# Mutations in an antibody Fv designed against a ChsH2 C-terminal OB-fold domain-containing protein

The target is a ChsH2 C-terminal OB-fold domain-containing protein from Chloroflexota.

Target sequence: MEPNNIQAYQCNICKKLFLPPKTICSTCKNTETTKISLSGHGKVMTSTVVHIPPNYSRKDPPYTVILVKLDEGIPVMGQLHNSSVESLIGTNVSLKKINEDGIYLFDLA

Starting Fv, numbered sequentially along each chain: VH: QVQLVQSGAEVKKPGSSVKVSCKASGGTFRNYAISWVRQAPGQGLEWMGGITPTFGLPNYAQKFQGRVTITADESTSTAYMELSSLRSEDTAVYYCARGFDFEIPSPGYYWGRGTLVTVSS VL: DIQMTQSPSTLSASVGDRVTITCRASEGIFRLVAWYQQKPGKAPKLLIYKASNLQSGVPSRFSGSRSGTEFTLTISSLQPDDFATYYCQQYLYPPYTFGGGTKVEIK

Here is the predicted structure of the unmutated complex.
Amino acid sequence: MEPNNIQAYQCNICKKLFLPPKTICSTCKNTETTKISLSGHGKVMTSTVVHIPPNYSRKDPPYTVILVKLDEGIPVMGQLHNSSVESLIGTNVSLKKINEDGIYLFDLA
Amino acid sequence: QVQLVQSGAEVKKPGSSVKVSCKASGGTFRNYAISWVRQAPGQGLEWMGGITPTFGLPNYAQKFQGRVTITADESTSTAYMELSSLRSEDTAVYYCARGFDFEIPSPGYYWGRGTLVTVSS
Amino acid sequence: DIQMTQSPSTLSASVGDRVTITCRASEGIFRLVAWYQQKPGKAPKLLIYKASNLQSGVPSRFSGSRSGTEFTLTISSLQPDDFATYYCQQYLYPPYTFGGGTKVEIK
């Protein structure tokens, strides 16, 4: 079953969140973690507009690749659901869907 | 033309560190992933970690967390993998592999020839 | 970590045979599987990405398919150049784990 939400691991001791592949809390060195679904809300930390995609890409250009700092404090990579040609740093976004390639697609909030 | 040129073979003592370089050409270095994969003699492939310079911090397999440091220098289009506290079981060929521009996550489309690191007493 | 269980570990075959190698992922990974060929003393070479897409320059006798979490590499008519070790890799979430490998040997 493919996930529908951004999945993270939470350390059972210090409650710090981290994304796969991290399965041991780097702070506590604890292996007891709980998988949780994140909100999908966050702010854009960096963005890049792709005008000429790789040959194996199924996404029609232009599209924007973003790094999002989620409200829970961890960064994830994704794309805007719709393309943009403007600077997006600091903009609020929310997860719209995860596509067939496992890519997080975000909308402007 | 895509090329990945790795630094030469090394012989190391247990407890020391090794730093392997991987100079990439082709594409825009900051936009694709560089991964490090090792292979011990007669064994399978083992993913160690990777970095995409534009989009964040390196990721490491948990097995190597705390011993491996992966960095990238955009001005020279060179990635580095440093493995510390070496043990005899770290004897392996270390490969760098390159993704494709803006494909994240990405498989290894292009590979270096490998760097043999031998750890012996 | 996502486990990739590859089978068989060794396969004996003759030129002209149809060869099938299987990898099973321990959880859903969409179609994010790659297949590699490796010959002794050489780096791996990408054959298939996104489960079924043939990399440029790879002969059309190689194909990949997916059924749920089971992924298959097929060589429709084995050639002498195809005696090698093959690896699958998931690349959805790090660590981007490889299967254990399949050595295809001459019968």

All structures and binding effects described here, however plausible, are computed rather than measured.

## VH: phenylalanine in place of Leu57

With phenylalanine in place of VH Leu57, the candidate ranks level with the baseline, initially the starting Fv. Neither CDR-H2 side chain makes lasting contact with the target. A new hydrogen bond from VL Tyr93 to target Tyr104 brings no evident benefit.

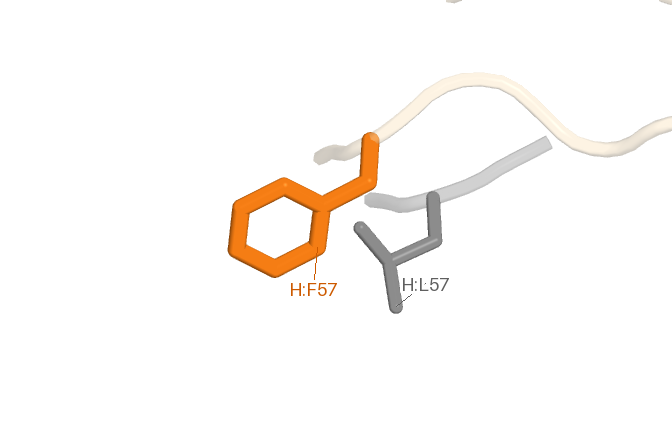
VH Leu57 (gray) and its phenylalanine replacement (orange), with no target residue (blue in the close-ups) near enough to draw. In every panel, a dashed line is a polar contact in that particular model; a bond that most other predictions lack is treated as absent in the text.

## VL: phenylalanine in place of Leu32

Phenylalanine in place of VL Leu32 comes out behind in the prediction. The CDR-L1 leucine rests against target Asp101, and the rigid ring may fit this loop less well. The candidate's pose is too uncertain to confirm that.

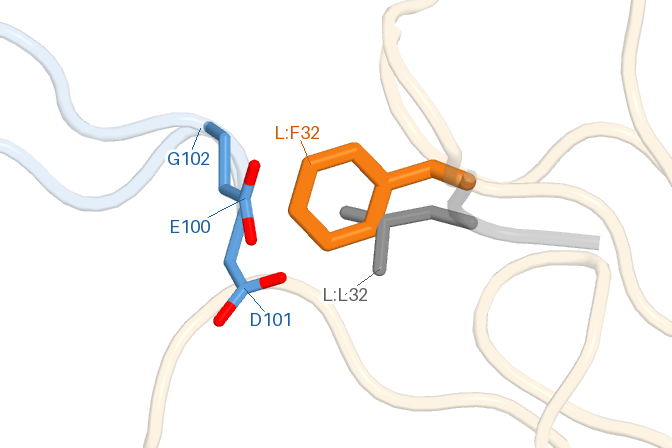
Phenylalanine at VL 32, beside target Glu100, Asp101 and Gly102.

## VH: valine in place of Ile104

Valine in place of VH Ile104 leaves the ranking unchanged. The shorter CDR-H3 side chain keeps the hydrophobic contact with target Met77, suggesting that either branched residue serves. VH Phe55 also reaches target Leu67.

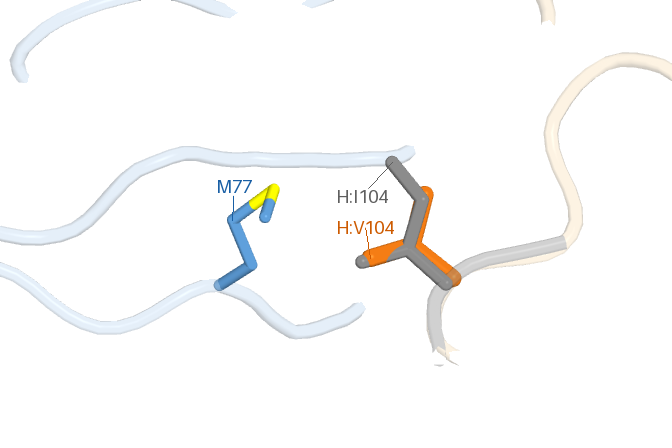
Valine at VH 104, beside target Met77.

## VH: alanine in place of Phe102

Alanine in place of VH Phe102 makes little difference. The CDR-H3 ring lies against target Thr48 and Val50, whereas alanine retains only Val50. The Fv shifts: VH Glu103 no longer nestles against target Tyr56, while VH Phe55 and Leu57 meet target Leu67, perhaps offsetting the losses.

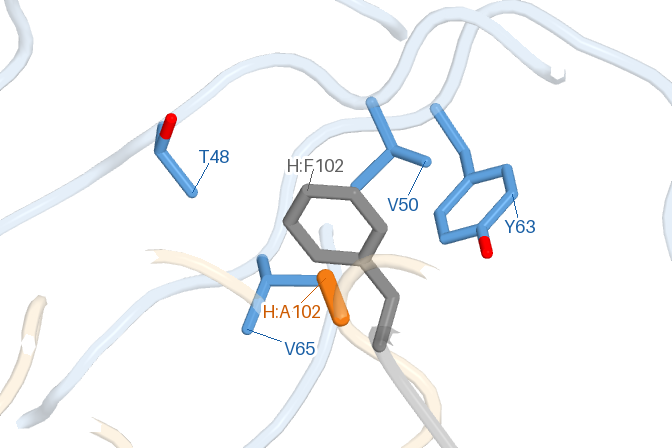
Alanine at VH 102, with target Thr48, Val50, Tyr63 and Val65.

## VH: histidine in place of Tyr109

The candidate with histidine in place of VH Tyr109 ties with the baseline. The CDR-H3 tyrosine leans on target Tyr56, but the smaller, more polar histidine cannot be placed reliably, so the fate of this aromatic contact is unknown.

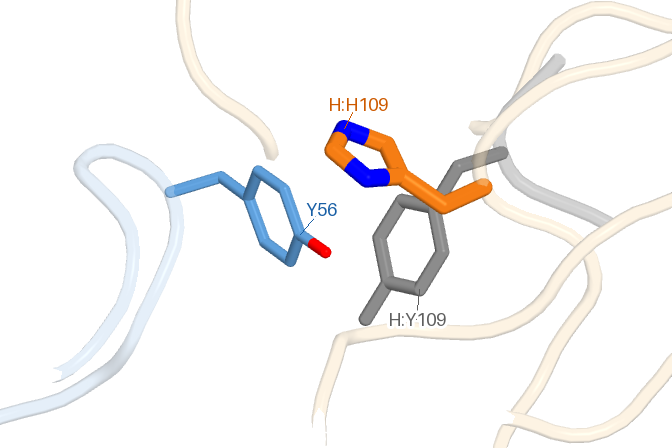
Histidine at VH 109, near target Tyr56.

## VL: tyrosine in place of Leu32

Tyrosine in place of VL Leu32 ranks worse. Its hydroxyl could in principle bond to target Asp101, which leucine merely touches, but no dependable binding mode emerges. As with phenylalanine, a ring seems ill suited here.

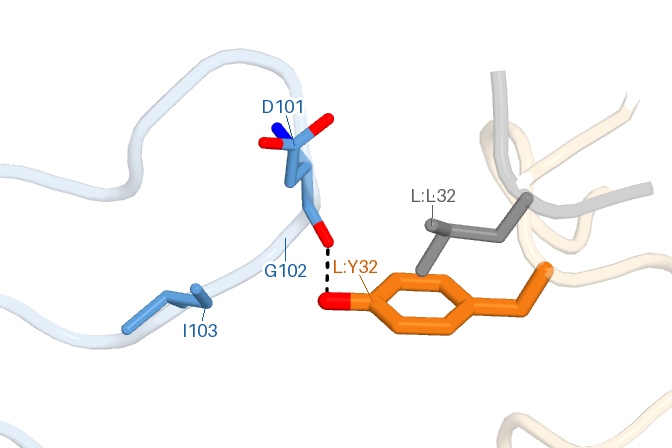
Tyrosine at VL 32, with target Asp101, Gly102 and Ile103.

## VL: leucine in place of Tyr49

Leucine in place of VL Tyr49 neither gains nor loses ground. The framework tyrosine sits against target Tyr56, and the candidate's geometry is too doubtful to show whether an aliphatic side chain does likewise.

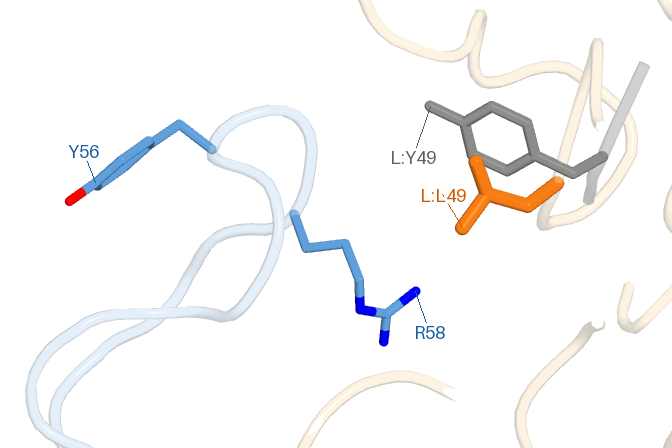
Leucine at VL 49, near target Tyr56 and Arg58.

## VH: histidine in place of Phe55

Histidine in place of VH Phe55 ranks about even. The CDR-H2 phenylalanine covers a hydrophobic patch on the target strands, formed by Val65, Ile66 and Met77, while histidine only grazes target Lys22. The contacts do not explain why this loss is tolerated.

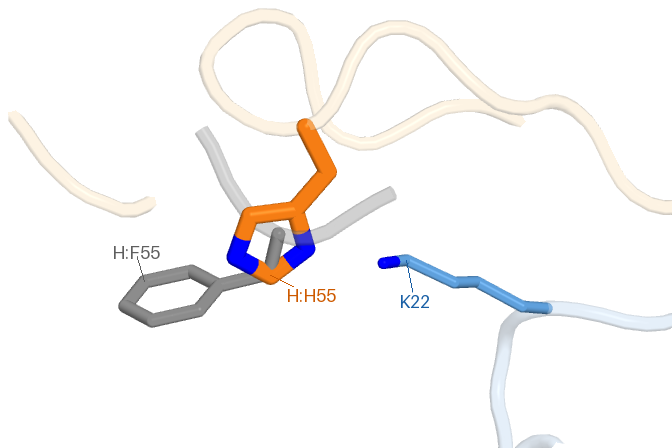
Histidine at VH 55 near target Lys22, with the previous binder superposed on the new pose.

## VL: serine in place of Pro94

Serine in place of VL Pro94 has no appreciable effect on rank. The CDR-L3 proline meets target Pro21. Serine is small, polar and more flexible, but the model leaves its position unresolved.

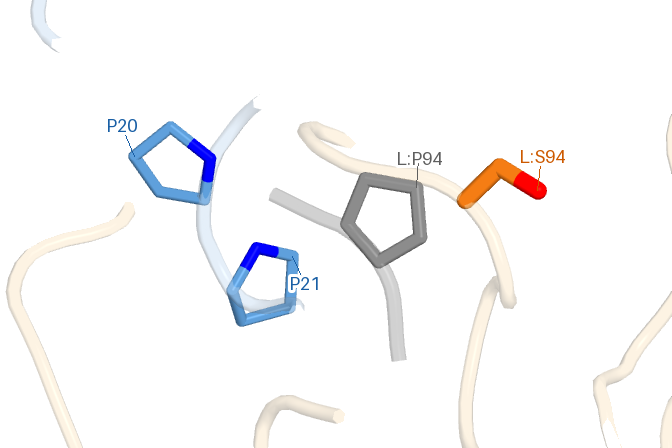
Serine at VL 94, near target Pro20 and Pro21.

## VL: glutamate in place of Leu32

With glutamate in place of VL Leu32, the candidate falls behind. An acid may be repelled by leucine's partner, target Asp101, although the pose is again uncertain. Together with the aromatic mutations, this suggests a preference for a compact, uncharged side chain.

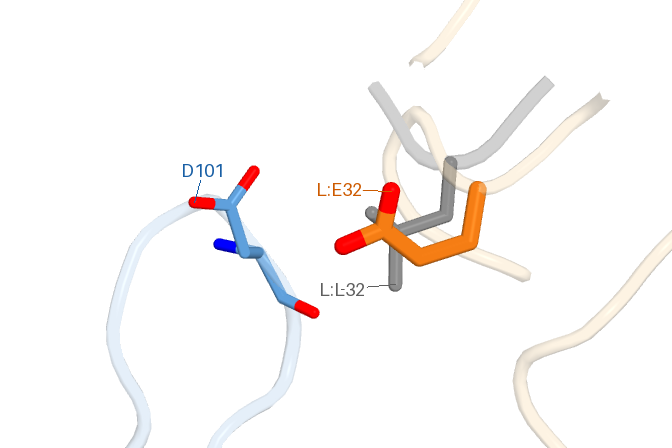
Glutamate at VL 32, near target Asp101.

## VL: arginine in place of Lys50

Arginine in place of VL Lys50 keeps pace with the baseline. It preserves the CDR-L2 salt bridge to target Asp101, and also touches target Tyr56 and hydrogen-bonds to its backbone. The shared positive charge may matter more than these additions.

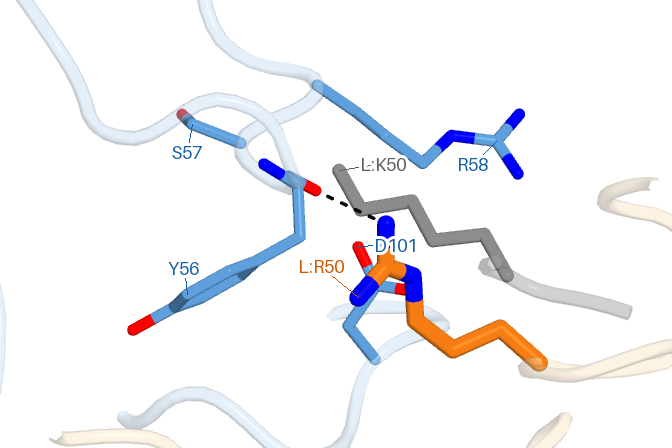
Arginine at VL 50, with target Tyr56, Ser57, Arg58 and Asp101.

## VL: arginine in place of Asn53

For arginine in place of VL Asn53, the ranking holds steady. The CDR-L2 asparagine just brushes target Arg58. Arginine makes fuller contact but brings like charges together, and the effects may cancel. The starting Fv is still the baseline.

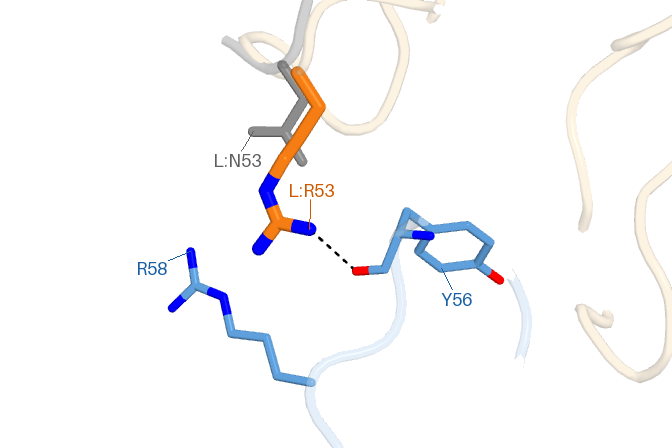
Arginine at VL 53, with target Tyr56 and Arg58.

## VH: lysine in place of Pro105

Lysine in place of VH Pro105 comes out far ahead in the prediction and becomes the baseline. The CDR-H3 proline has no persistent partner, whereas lysine lies along target Gly102 and Ile103. No salt bridge from it is seen, so its long aliphatic stem or a freer backbone may be responsible.

Elsewhere, VH Phe55 and Leu57 reach target Leu67, VH Gln62 hydrogen-bonds to the backbone of target Thr23, and VH Glu103 stops resting against target Tyr56. The Leu67 contacts also appear with alanine at VH 102, so they alone are unlikely to explain the gain.

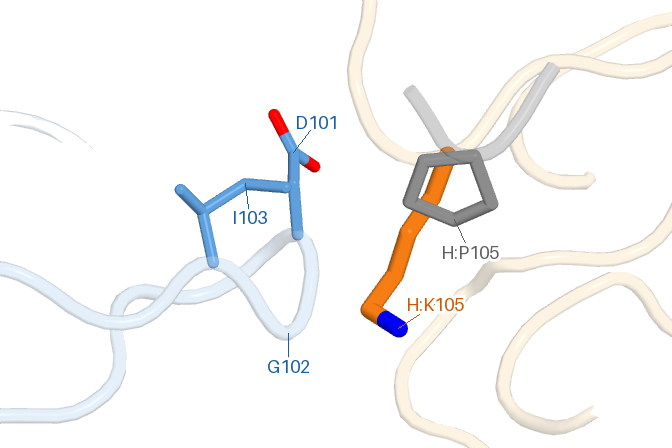
Lysine at VH 105, with target Asp101, Gly102 and Ile103.

## VH: tyrosine in place of Phe100

Tyrosine in place of VH Phe100 ranks on a par with the new baseline and is not kept. This CDR-H3 position trades contact with target Tyr56 for contact and a hydrogen bond with target Asn55, apparently an even exchange. VL Tyr93 also picks up target Pro3.

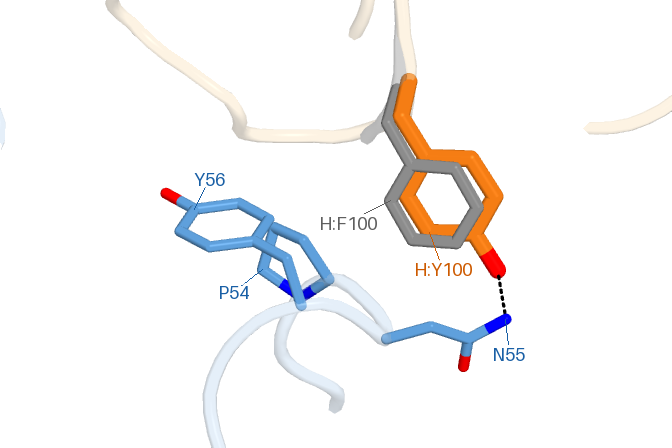
Tyrosine at VH 100, with target Pro54, Asn55 and Tyr56.

## VH: isoleucine in place of Thr54

Isoleucine in place of VH Thr54 ranks better and joins Lys105 in the baseline. The CDR-H2 threonine only skims target Thr48, but isoleucine settles against both Thr48 and Val65. A larger, nonpolar side chain probably covers these strands more fully.

In the VH framework, Gln62 now lies against target Lys22 and Thr23, and Gln65 hydrogen-bonds to Thr23. VH Asn59 loses contact with target Pro21.

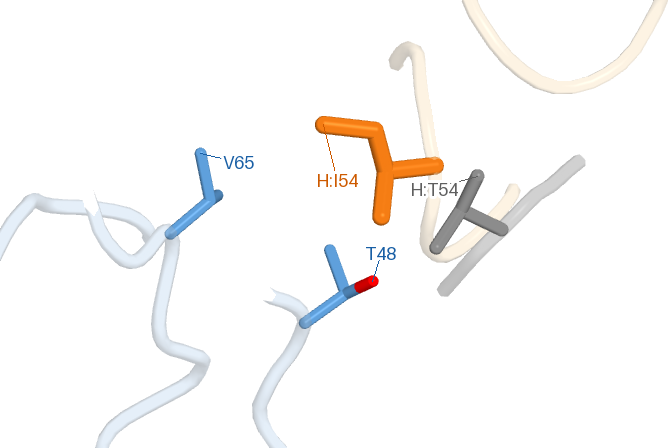
Isoleucine at VH 54, with target Thr48 and Val65.

## VL: leucine in place of Phe30

Leucine in place of VL Phe30 ranks far worse. The CDR-L1 ring spans the target's N-terminal Glu2 and Pro3 and its Ile98, Glu100 and Gly102. Leucine keeps only the N-terminal contacts. VH Thr52, Ile54 and Gln62 also lose target Met77, Val65 and Lys22, respectively, suggesting that the broad ring helps seat the whole Fv.

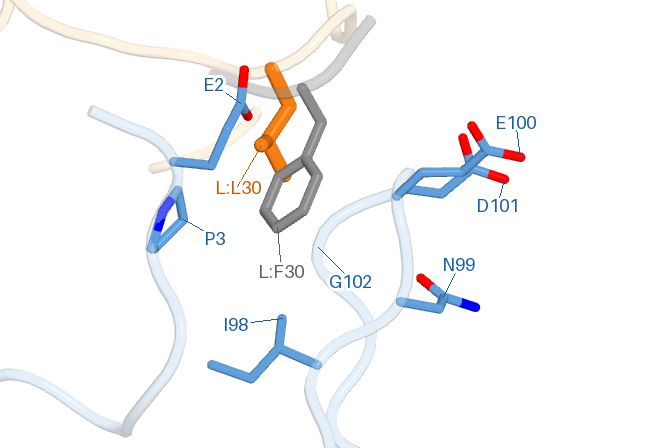
Leucine at VL 30, with target Glu2, Pro3 and Ile98 through Gly102.

## VL: leucine in place of Pro94

Leucine in place of VL Pro94 comes out far behind in the prediction. Proline now fits against target Pro20 and Pro21, which leucine scarcely reaches. The Fv moves, parting VH Thr52 from target Met77 and VH Ile54 from target Thr48 and Val65. Since serine is tolerated, albeit on an earlier baseline, bulk may matter more than the loss of proline.

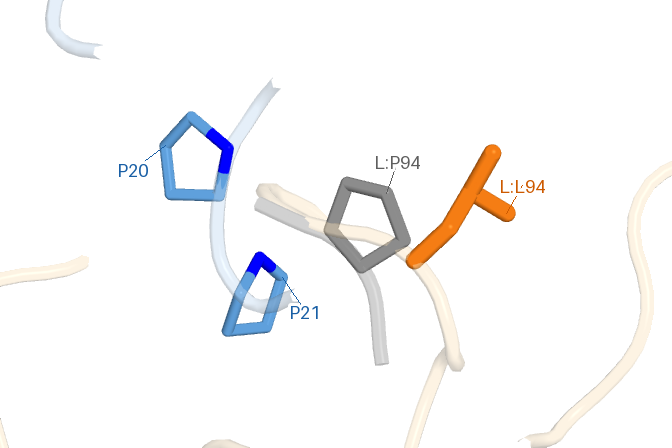
Leucine at VL 94, with target Pro20 and Pro21.

## The overall best design

The best design carries lysine in place of VH Pro105 and isoleucine in place of VH Thr54. It ranks far better than the starting Fv, and its interface is predicted with moderate confidence.

Final Fv: VH: QVQLVQSGAEVKKPGSSVKVSCKASGGTFRNYAISWVRQAPGQGLEWMGGITPIFGLPNYAQKFQGRVTITADESTSTAYMELSSLRSEDTAVYYCARGFDFEIKSPGYYWGRGTLVTVSS VL: DIQMTQSPSTLSASVGDRVTITCRASEGIFRLVAWYQQKPGKAPKLLIYKASNLQSGVPSRFSGSRSGTEFTLTISSLQPDDFATYYCQQYLYPPYTFGGGTKVEIK

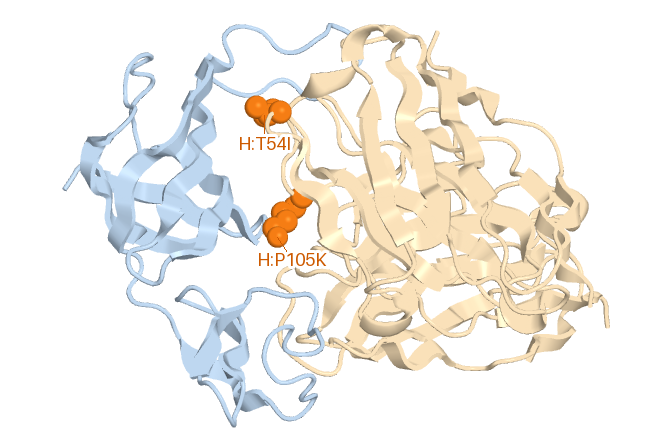
The final complex, with the target pale blue, the Fv pale orange and the mutated side chains as orange spheres.

## What the target wants from a binder

The predictions favor nonpolar cover for the target strands around Thr48, Val65 and Met77, supplied by VH Ile54, Phe55 and Ile104. Of these, only Ile54 is supported by a change in rank. The largest gain comes from lysine at VH 105, whose long side chain reaches target Ile103.

On VL, they favor a broad aromatic ring at position 30, between the target's N-terminus and its Ile98 to Gly102 segment. Target Asp101 is met by compact Leu32 and by positive charges at VL 31 and 50, while target Pro20 and Pro21 appear to suit a small residue at VL 94.

Mutations to avoid are rings or an acid at VL 32 and leucine at VL 30 or 94. Extra hydrogen bonds to target Asn55 or Tyr56 bring no predicted gain in binding.